Interviewer: What is the target, and where does the binder sit?

Designer: The target is a bacterial protein of the TIGR01777 family. The site spans helices, strands and loops, with many hydrophobic side chains alongside polar and charged ones. All the structures and binding effects we discuss are computed predictions, not measurements.

Interviewer: The target sequence is: MRKIIITGATGLIGTHICEELSNRGDELTIFSRNIDKAKSRLPFANEYVEWNYGKPDEWKNQLNSKDAVIHLAGANLFGKRWTEDYKKKIIESRESSTRNIVNAIAEAKVKPKVFICASGVGYYGDSGDNVLTENSSPGNSFIAEVCKSWEGIASEVEKFGVRSVSIRTAIVLDKKEGALEKMILPFKFFVGGTLSSGKQWFPWIHIQDLVKIYLFALDNNEINGGVNASSPNPVRLKELTDEIGKILRRPSFFKVPAFALKIALGEFADEVLASIKVIPEKLEKHNFNFEFGNLRNALEDLLKGSSTG

The starting design, a minibinder of 64 residues, is: MIEEWVAKYESLNPEERKKFLGSQVKKWLADGGYAAWFSDAPDDDLDEETAAVLELSRLLDADQ

A model of the two together, with the target as the first chain:
Amino acid sequence: MRKIIITGATGLIGTHICEELSNRGDELTIFSRNIDKAKSRLPFANEYVEWNYGKPDEWKNQLNSKDAVIHLAGANLFGKRWTEDYKKKIIESRESSTRNIVNAIAEAKVKPKVFICASGVGYYGDSGDNVLTENSSPGNSFIAEVCKSWEGIASEVEKFGVRSVSIRTAIVLDKKEGALEKMILPFKFFVGGTLSSGKQWFPWIHIQDLVKIYLFALDNNEINGGVNASSPNPVRLKELTDEIGKILRRPSFFKVPAFALKIALGEFADEVLASIKVIPEKLEKHNFNFEFGNLRNALEDLLKGSSTG
Amino acid sequence: MIEEWVAKYESLNPEERKKFLGSQVKKWLADGGYAAWFSDAPDDDLDEETAAVLELSRLLDADQ
Repeated sequence: MRKIIITGATGLIGTHICEELSNRGDELTIFSRNIDKAKSRLPFANEYVEWNYGKPDEWKNQLNSKDAVIHLAGANLFGKRWTEDYKKKIIESRESSTRNIVNAIAEAKVKPKVFICASGVGYYGDSGDNVLTENSSPGNSFIAEVCKSWEGIASEVEKFGVRSVSIRTAIVLDKKEGALEKMILPFKFFVGGTLSSGKQWFPWIHIQDLVKIYLFALDNNEINGGVNASSPNPVRLKELTDEIGKILRRPSFFKVPAFALKIALGEFADEVLASIKVIPEKLEKHNFNFEFGNLRNALEDLLKGSSTG
Repeated sequence: MIEEWVAKYESLNPEERKKFLGSQVKKWLADGGYAAWFSDAPDDDLDEETAAVLELSRLLDADQ
């Protein structure tokens, strides 16, 4: 039994992590700006703490005697179209929240043993066909700089003897929420297909494997630094969309020209079209076992289901 | 936008509902909706058009 602080717990990833931790008997302290929502989504948690960055004295002492912190809070990089205001929200929400947690860890008399922080495969930026491992350099795009900054701030806890893990998350596939729900819409109306040529590498991960990666990082002291949370079988976008079309029995012929995306999305189009061929080298070296590492098996689980329901 | 689209949807018979949502999905894609493919953001973090097409899609799924 461990005592775990979790930020961002009401999101897709956080909800699944909290369920698994609770099922194995860990004690959960939820840091949230919206306590009522947290209690509604996560009624099985042990404690709920209002997390106001401007009033650290109201929450920072919770870090004392906790075994771990899992920090998921922050605006999603692809949640909304990139306006200057939204780009500010991205920077402020993750950098400020991460800085405040790091400061609280630094001040704690009995520090947590590990700080696990969400990051993204956007850390690497568009890298064409180059195979990306955790030793690869960060890219130079807006997203790459933001991920680099988040990870830099998070890693400061190492100065205080706290293990730091940054989970560089691929595109998370879940049926009910997230990316996949949006991806299948065009197929339902017979306009499914690719973005540009579809030859760009599309890093993906099944939600259950991502949850297992967080628990693996929590449980294994040799895991530190950046961790690629992506399937060991990278695919090109066309392969993904063709498999979706096959499973849904829908056409997959539509191709969105790159110039059309640039007109509609501006700067954001470059990130949408980025080619990121990432492999989970660190996880494989430490004998992590993917349950849904194969794309077809993952999509069948998410789109057809194997439940009795 | 969402309220207007839901009201329009609810005024339609099942076949018209499918056609209406199909038109809105095609417009959404033309407006750059493909960006949402890279997001696991909850609905309140999504742009209004994306949230609206998802709401209509869930309504259609519930209609069976």

The first round changes binder Trp37 to Asp. True or false: this strengthens binding to the target.

Designer: False; predicted binding gets far weaker. Trp37, in the binder's third helix, lies against target Lys182, Met183, Leu195 and Thr241. With Asp, no reliable bound arrangement emerges. A short, charged side chain is probably a poor substitute for a large ring in these mostly nonpolar surroundings. The starting design remains the current lead.

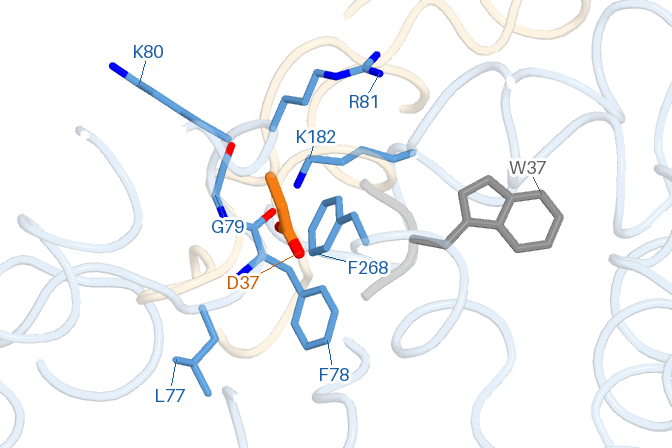
Trp37 to Asp is overlaid on the earlier pose, with the old side chain gray, the new one orange and target residues, including Phe78, Lys182 and Phe268, blue. Here and below, any dashes link polar atoms that lie close in one sampled model; only those that persist from model to model count as bonds in the text.

Interviewer: Is binding gained or reduced with binder Leu46 to His?

Designer: Neither; it's predicted to be about the same. This loop leucine rests on target Lys182. Histidine keeps that contact and adds a hydrogen bond to the lysine, but binder Trp37 loses target Thr241, and binder Ser39 loses its backbone bond to target Ala179. The changes may cancel, and Leu46 stays.

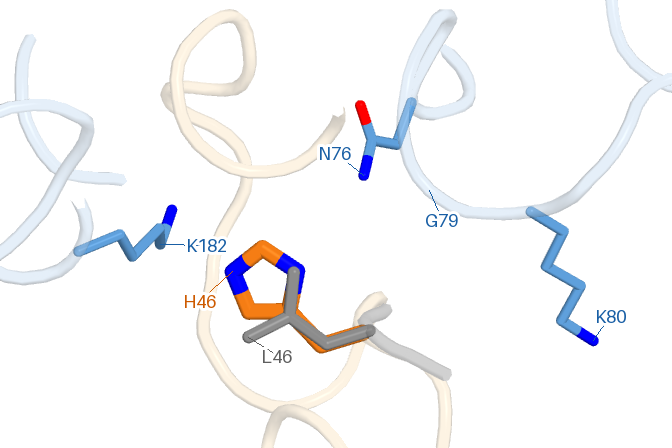
Leu46 to His is shown with target Asn76, Lys80 and Lys182.

Interviewer: Characterise the effect of binder Trp28 to Val on binding.

Designer: Very unfavourable: modelled binding suffers badly. From the second helix, Trp28 covers target Lys182 and Leu185, whereas the valine variant cannot be placed with confidence. Valine is presumably too small to span the leucine and the lysine's hydrocarbon stem, and it also suits helices less well. Trp28 stays.

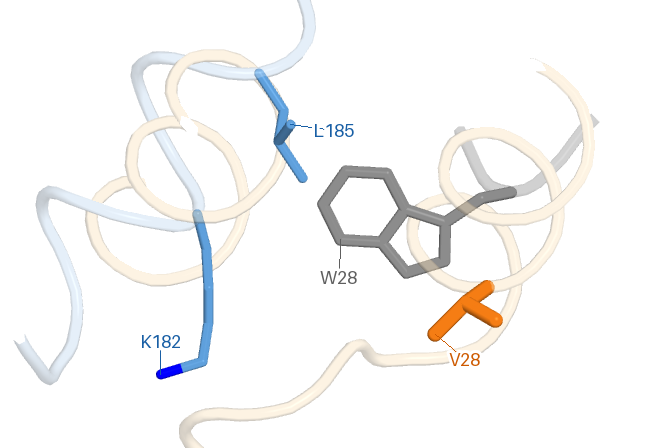
Trp28 to Val is overlaid on the earlier pose beside target Lys182 and Leu185.

Interviewer: True or false: binder Ser39 to His, together with Asp44 to Trp, strengthens binding.

Designer: False; predicted binding is far weaker, and neither is kept. Both sit in the loop after the third helix. Ser39 nestles against target Phe78 and hydrogen-bonds to its backbone, while its own backbone bonds to target Ala179 and Lys182. Asp44 only grazes target Lys37. The variant has no dependable pose. Crowding at position 39 is plausible, but either substitution could be responsible.

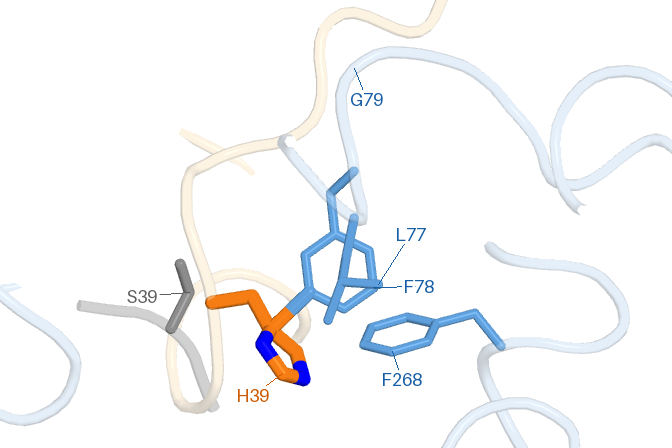
Ser39 to His is shown with target Leu77, Phe78, Gly79 and Phe268.

Interviewer: Is binding gained or reduced with binder Gly32 to Ile?

Designer: Greatly reduced, in the prediction. Gly32 sits in the turn between the second and third helices, just brushing target Ala264 and Leu265. With isoleucine, the binder's placement becomes uncertain. The turn may need backbone angles that glycine adopts easily, or it may lack room for a branched side chain. Gly32 stays.

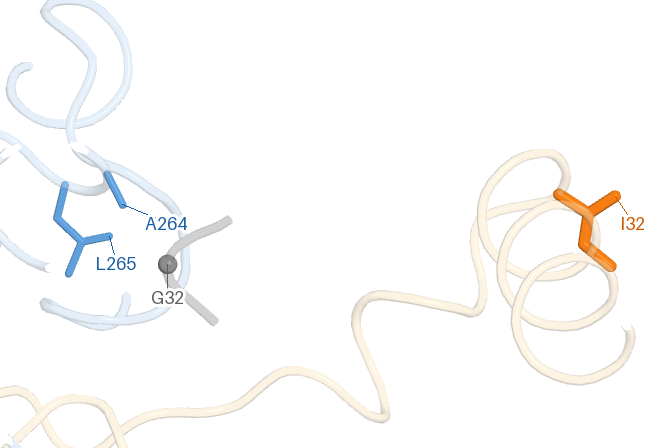
Gly32 to Ile is overlaid on the earlier pose beside target Ala264 and Leu265.

Interviewer: How would you characterise binder Lys18 to Arg?

Designer: Neutral: computed binding is essentially unaltered. Lys18, in the second helix, hardly reaches target Phe189. Arginine hydrogen-bonds to the backbone of target Lys188, and binder Thr50 picks up target Lys182. However, the arginine also comes near target Arg250, and repulsion between their positive charges may offset the gains. Lys18 stays.

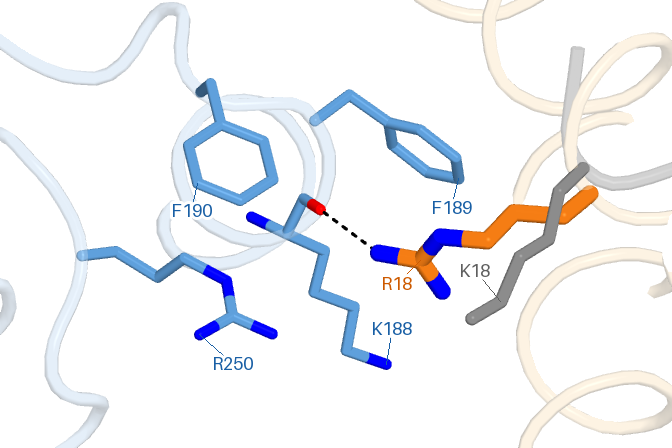
Lys18 to Arg is shown with target Lys188, Phe189 and Arg250.

Interviewer: True or false: binder Phe38 to Tyr strengthens binding.

Designer: False; predicted binding is essentially unchanged. Phe38, in the third helix, sits among target Phe78, Ile171, Leu195, Phe202 and Val272. Tyrosine keeps all but Leu195 and adds a hydrogen bond to the backbone of target Val272. The pocket seems to accept either ring, with the new bond perhaps only repaying the cost of taking a hydroxyl out of water. The starting design is still the current lead.

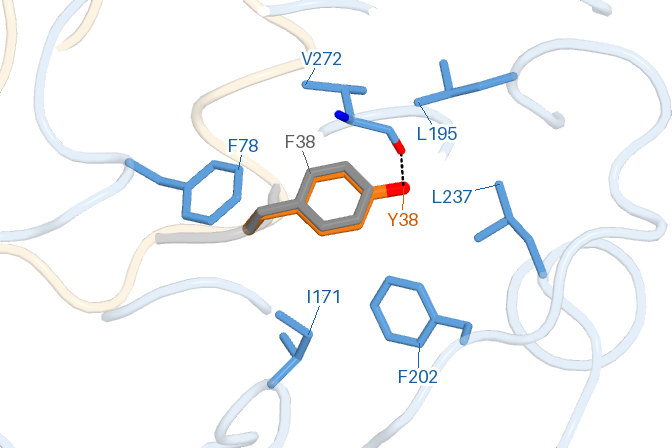
Phe38 to Tyr is shown with target Phe78, Ile171, Leu195, Phe202 and Val272.

Interviewer: Is binding gained or reduced with binder Leu21 to Val?

Designer: Gained, according to the prediction. Both side chains meet target Phe189 from the second helix, but with valine, binder Leu60 in the fourth helix reaches that ring too. The smaller residue may let the two helices settle around it together. Val21 is carried forward in the current lead.

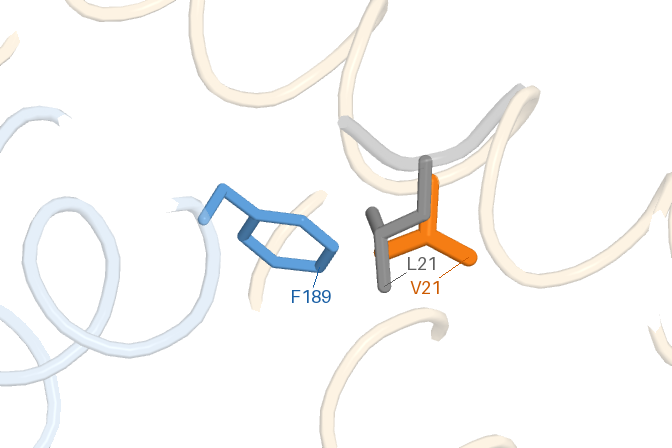
Leu21 to Val is shown with target Phe189.

Interviewer: Characterise the effect of binder Ala30 to Thr combined with Ser39 to Val.

Designer: Unfavourable: modelled binding suffers. Position 30, in the second helix, only skims target Ala264 either way. In the current lead, Ser39 hydrogen-bonds to target Asn76 and shares a backbone bond with target Ala179. Valine loses both, keeping just the contact with target Phe78. That suggests a cost at position 39, though this round doesn't separate the substitutions. Both are dropped.

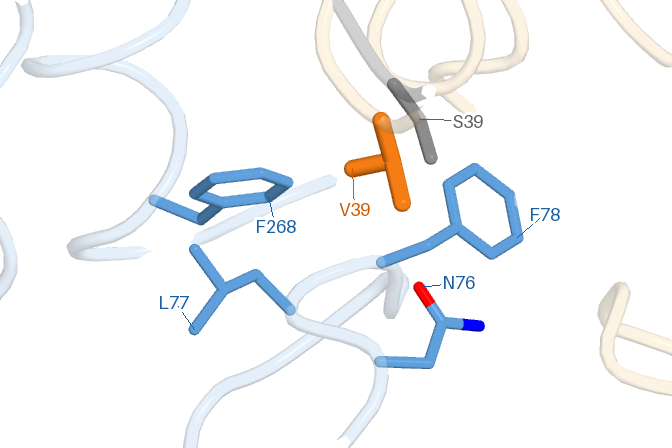
Ser39 to Val is shown with target Asn76, Leu77, Phe78 and Phe268.

Interviewer: True or false: binder Asp40 to Asn strengthens binding.

Designer: True, predicted binding improves. The loop aspartate makes only glancing contact with target Leu12 and Ile13. Asparagine hydrogen-bonds to the backbone of target Ala170 and Val172 and rests against the latter. Its neutral amide can donate hydrogen bonds, which a carboxylate cannot, and that probably helps the loop tuck in. Nearby, binder Pro42 now meets target Gly11, and binder Asp43 meets target Glu177. Asn40 joins the current lead.

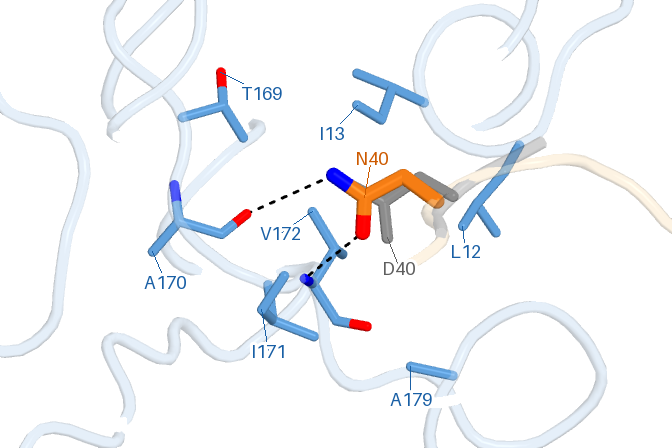
Asp40 to Asn is shown with target Leu12, Ile13, Ala170 and Val172.

Interviewer: Is binding gained or reduced with binder Gly22 to Met?

Designer: Reduced, as modelled. Gly22, in the second helix, scarcely contacts target Phe189, while methionine lies against the ring. Added hydrophobic contact would ordinarily look helpful, so the contacts don't explain this result. Gly22 stays.

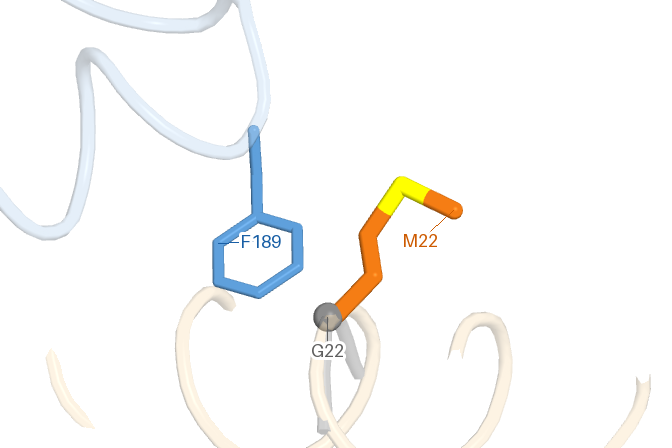
Gly22 to Met is shown with target Phe189.

Interviewer: Characterise the effect of binder Phe38 to Leu.

Designer: Strongly unfavourable: predicted binding falls a long way. Leucine keeps target Leu195 and finds Met183, but gives up target Phe78, Ile171, Phe202 and Val272. Although binder Leu29 gains target Val191, binder Tyr34 loses target Leu261, and target Lys182 loses both its packing with binder Trp28 and its backbone bond to binder Trp37. Leucine apparently cannot fill the pocket as a ring does, which may unsettle its neighbours. Phe38 stays.

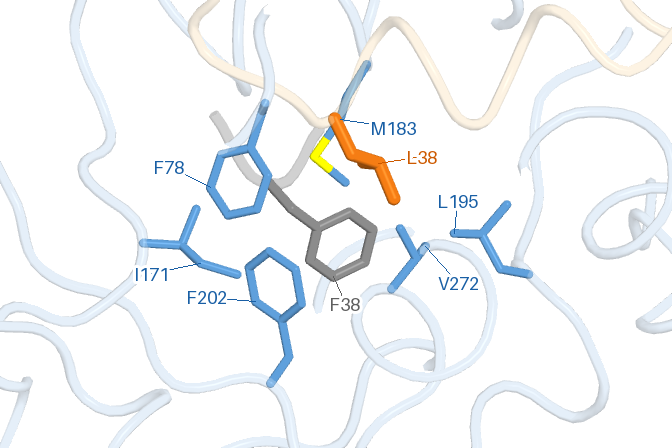
Phe38 to Leu is shown with target Phe78, Ile171, Met183, Leu195, Phe202 and Val272.

Interviewer: True or false: binder Ile2 to Lys, together with Pro42 to Asp, strengthens binding.

Designer: True, computed binding improves, and both enter the current lead. Position 2, in the first helix, has no lasting contact with the target before or after. Loop position 42 touches target Gly11 as either residue. Meanwhile, binder Phe38 loses target Ile171, and binder Ser39 loses its backbone bond to target Ala179. These contacts don't account for the gain, and neither substitution can take the credit alone.

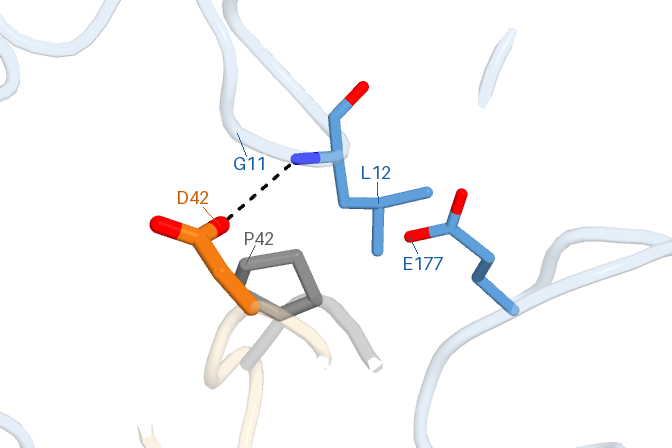
Pro42 to Asp is shown with target Gly11, Leu12 and Glu177.

Interviewer: Is binding gained or reduced with binder Phe38 to Ile?

Designer: Sharply reduced, in the prediction. In the current lead, Phe38 contacts target Leu195, Phe202 and Val272. Isoleucine contacts target Lys182 and Leu195, and the binder sits differently. With tyrosine tolerated and both leucine and isoleucine costly, I infer that this pocket needs the reach and flat shape of an aromatic ring. Phe38 stays.

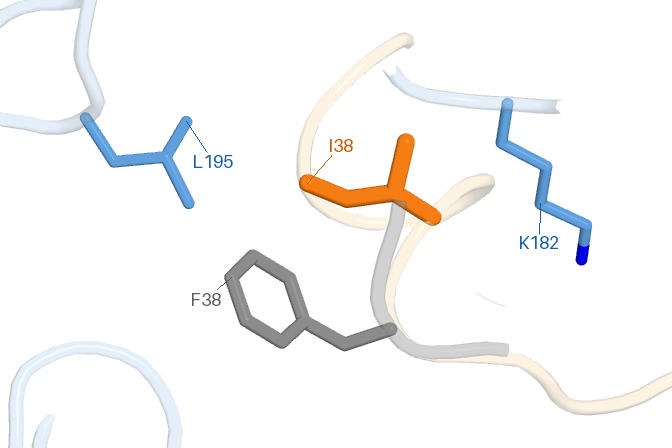
Phe38 to Ile is shown with the old binder overlaid on the new pose, beside target Lys182 and Leu195.

Interviewer: How would you characterise binder Ser39 to Tyr?

Designer: Unfavourable: binding is expected to suffer. Serine touches target Phe78 and hydrogen-bonds to target Asn76. Tyrosine spreads over target Phe78 and Gly79 but loses the bond, its hydroxyl probably being too far out to stand in for serine's. A preference for a small polar residue would also fit the paired rounds involving histidine and valine. Ser39 stays.

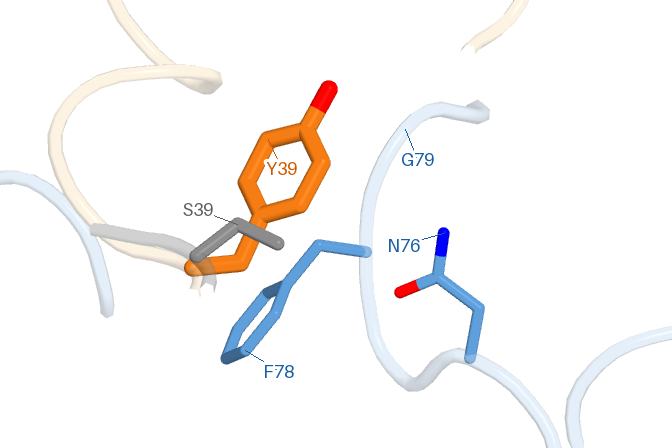
Ser39 to Tyr is shown with target Asn76, Phe78 and Gly79.

Interviewer: True or false: binder Tyr34 to Phe strengthens binding.

Designer: False; predicted binding gets weaker. Either ring, in the third helix, lies against target Leu195, Val256 and Leu261. Only the hydroxyl is removed, and the unchanged contacts leave its contribution unexplained. Tyr34 stays.

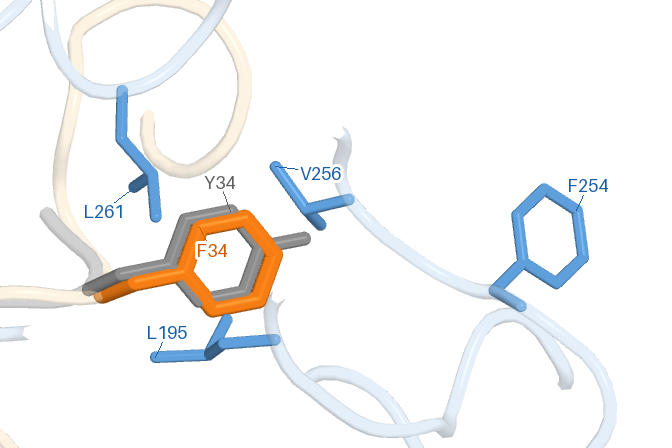
Tyr34 to Phe is shown with target Leu195, Phe254, Val256 and Leu261.

Interviewer: Is binding gained or reduced with binder Lys26 to Phe plus Asn40 to Asp?

Designer: Reduced, as computed, so neither is kept. In the second helix, phenylalanine retains Lys26's contact with target Val191 and adds target Phe189. Asp40 loses the bonds to the backbone of target Ala170 and Val172, and merely brushes target Leu12, Ile13, Asn76 and Gly178. Among other shifts, binder Asp42 trades target Gly11 for a salt bridge with target Lys37, and binder Trp37 loses its bond to target Lys182. Losing the amide is a likely cause, given its earlier benefit alone, but Phe26 may contribute.

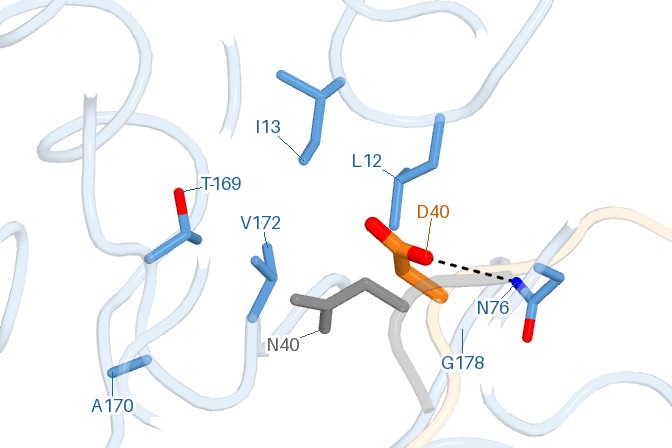
Asn40 to Asp is shown with target Leu12, Ile13, Asn76, Ala170, Val172 and Gly178.

Interviewer: Which design comes out best overall?

Designer: The one carrying Ile2 to Lys, Leu21 to Val, Asp40 to Asn and Pro42 to Asp. It is predicted to bind far better than the start, with a confidently modelled interface. Its sequence is: MKEEWVAKYESLNPEERKKFVGSQVKKWLADGGYAAWFSNADDDDLDEETAAVLELSRLLDADQ

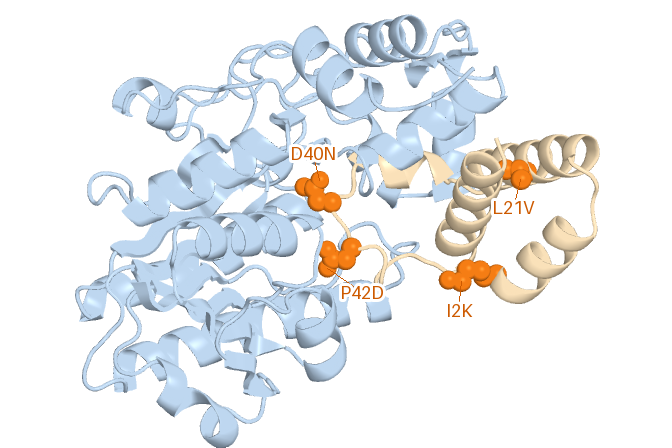
The whole final complex is shown with the target pale blue, the binder pale orange and the side chains that differ from the start as orange spheres.

Interviewer: What does this target want from a binder?

Designer: The predictions favour an aromatic core. Binder Trp28 covers target Lys182 and Leu185, while binder Tyr34, Trp37 and Phe38 gather around target Leu195. Position 38 accepts Phe or Tyr, and position 34 does better with Tyr than Phe.

In the binder's following loop, they favour compact polar side chains: Ser39 bonding to target Asn76, and Asn40 to the backbone of target Ala170 and Val172. Around target Phe189, they prefer the smaller options, binder Val21 and Gly22. Binder Lys2 and Asp42 are supported only as a pair. Binder Arg58 and Asp61 form salt bridges with target Glu181 and Lys188 respectively, though no round tests them.

They argue against swapping the binder's interface rings for aliphatic or charged side chains, adding bulk at Gly22, Gly32 or Ser39, and putting a negative charge at position 40. An extra hydrogen bond or hydrophobic contact does not by itself ensure better predicted binding.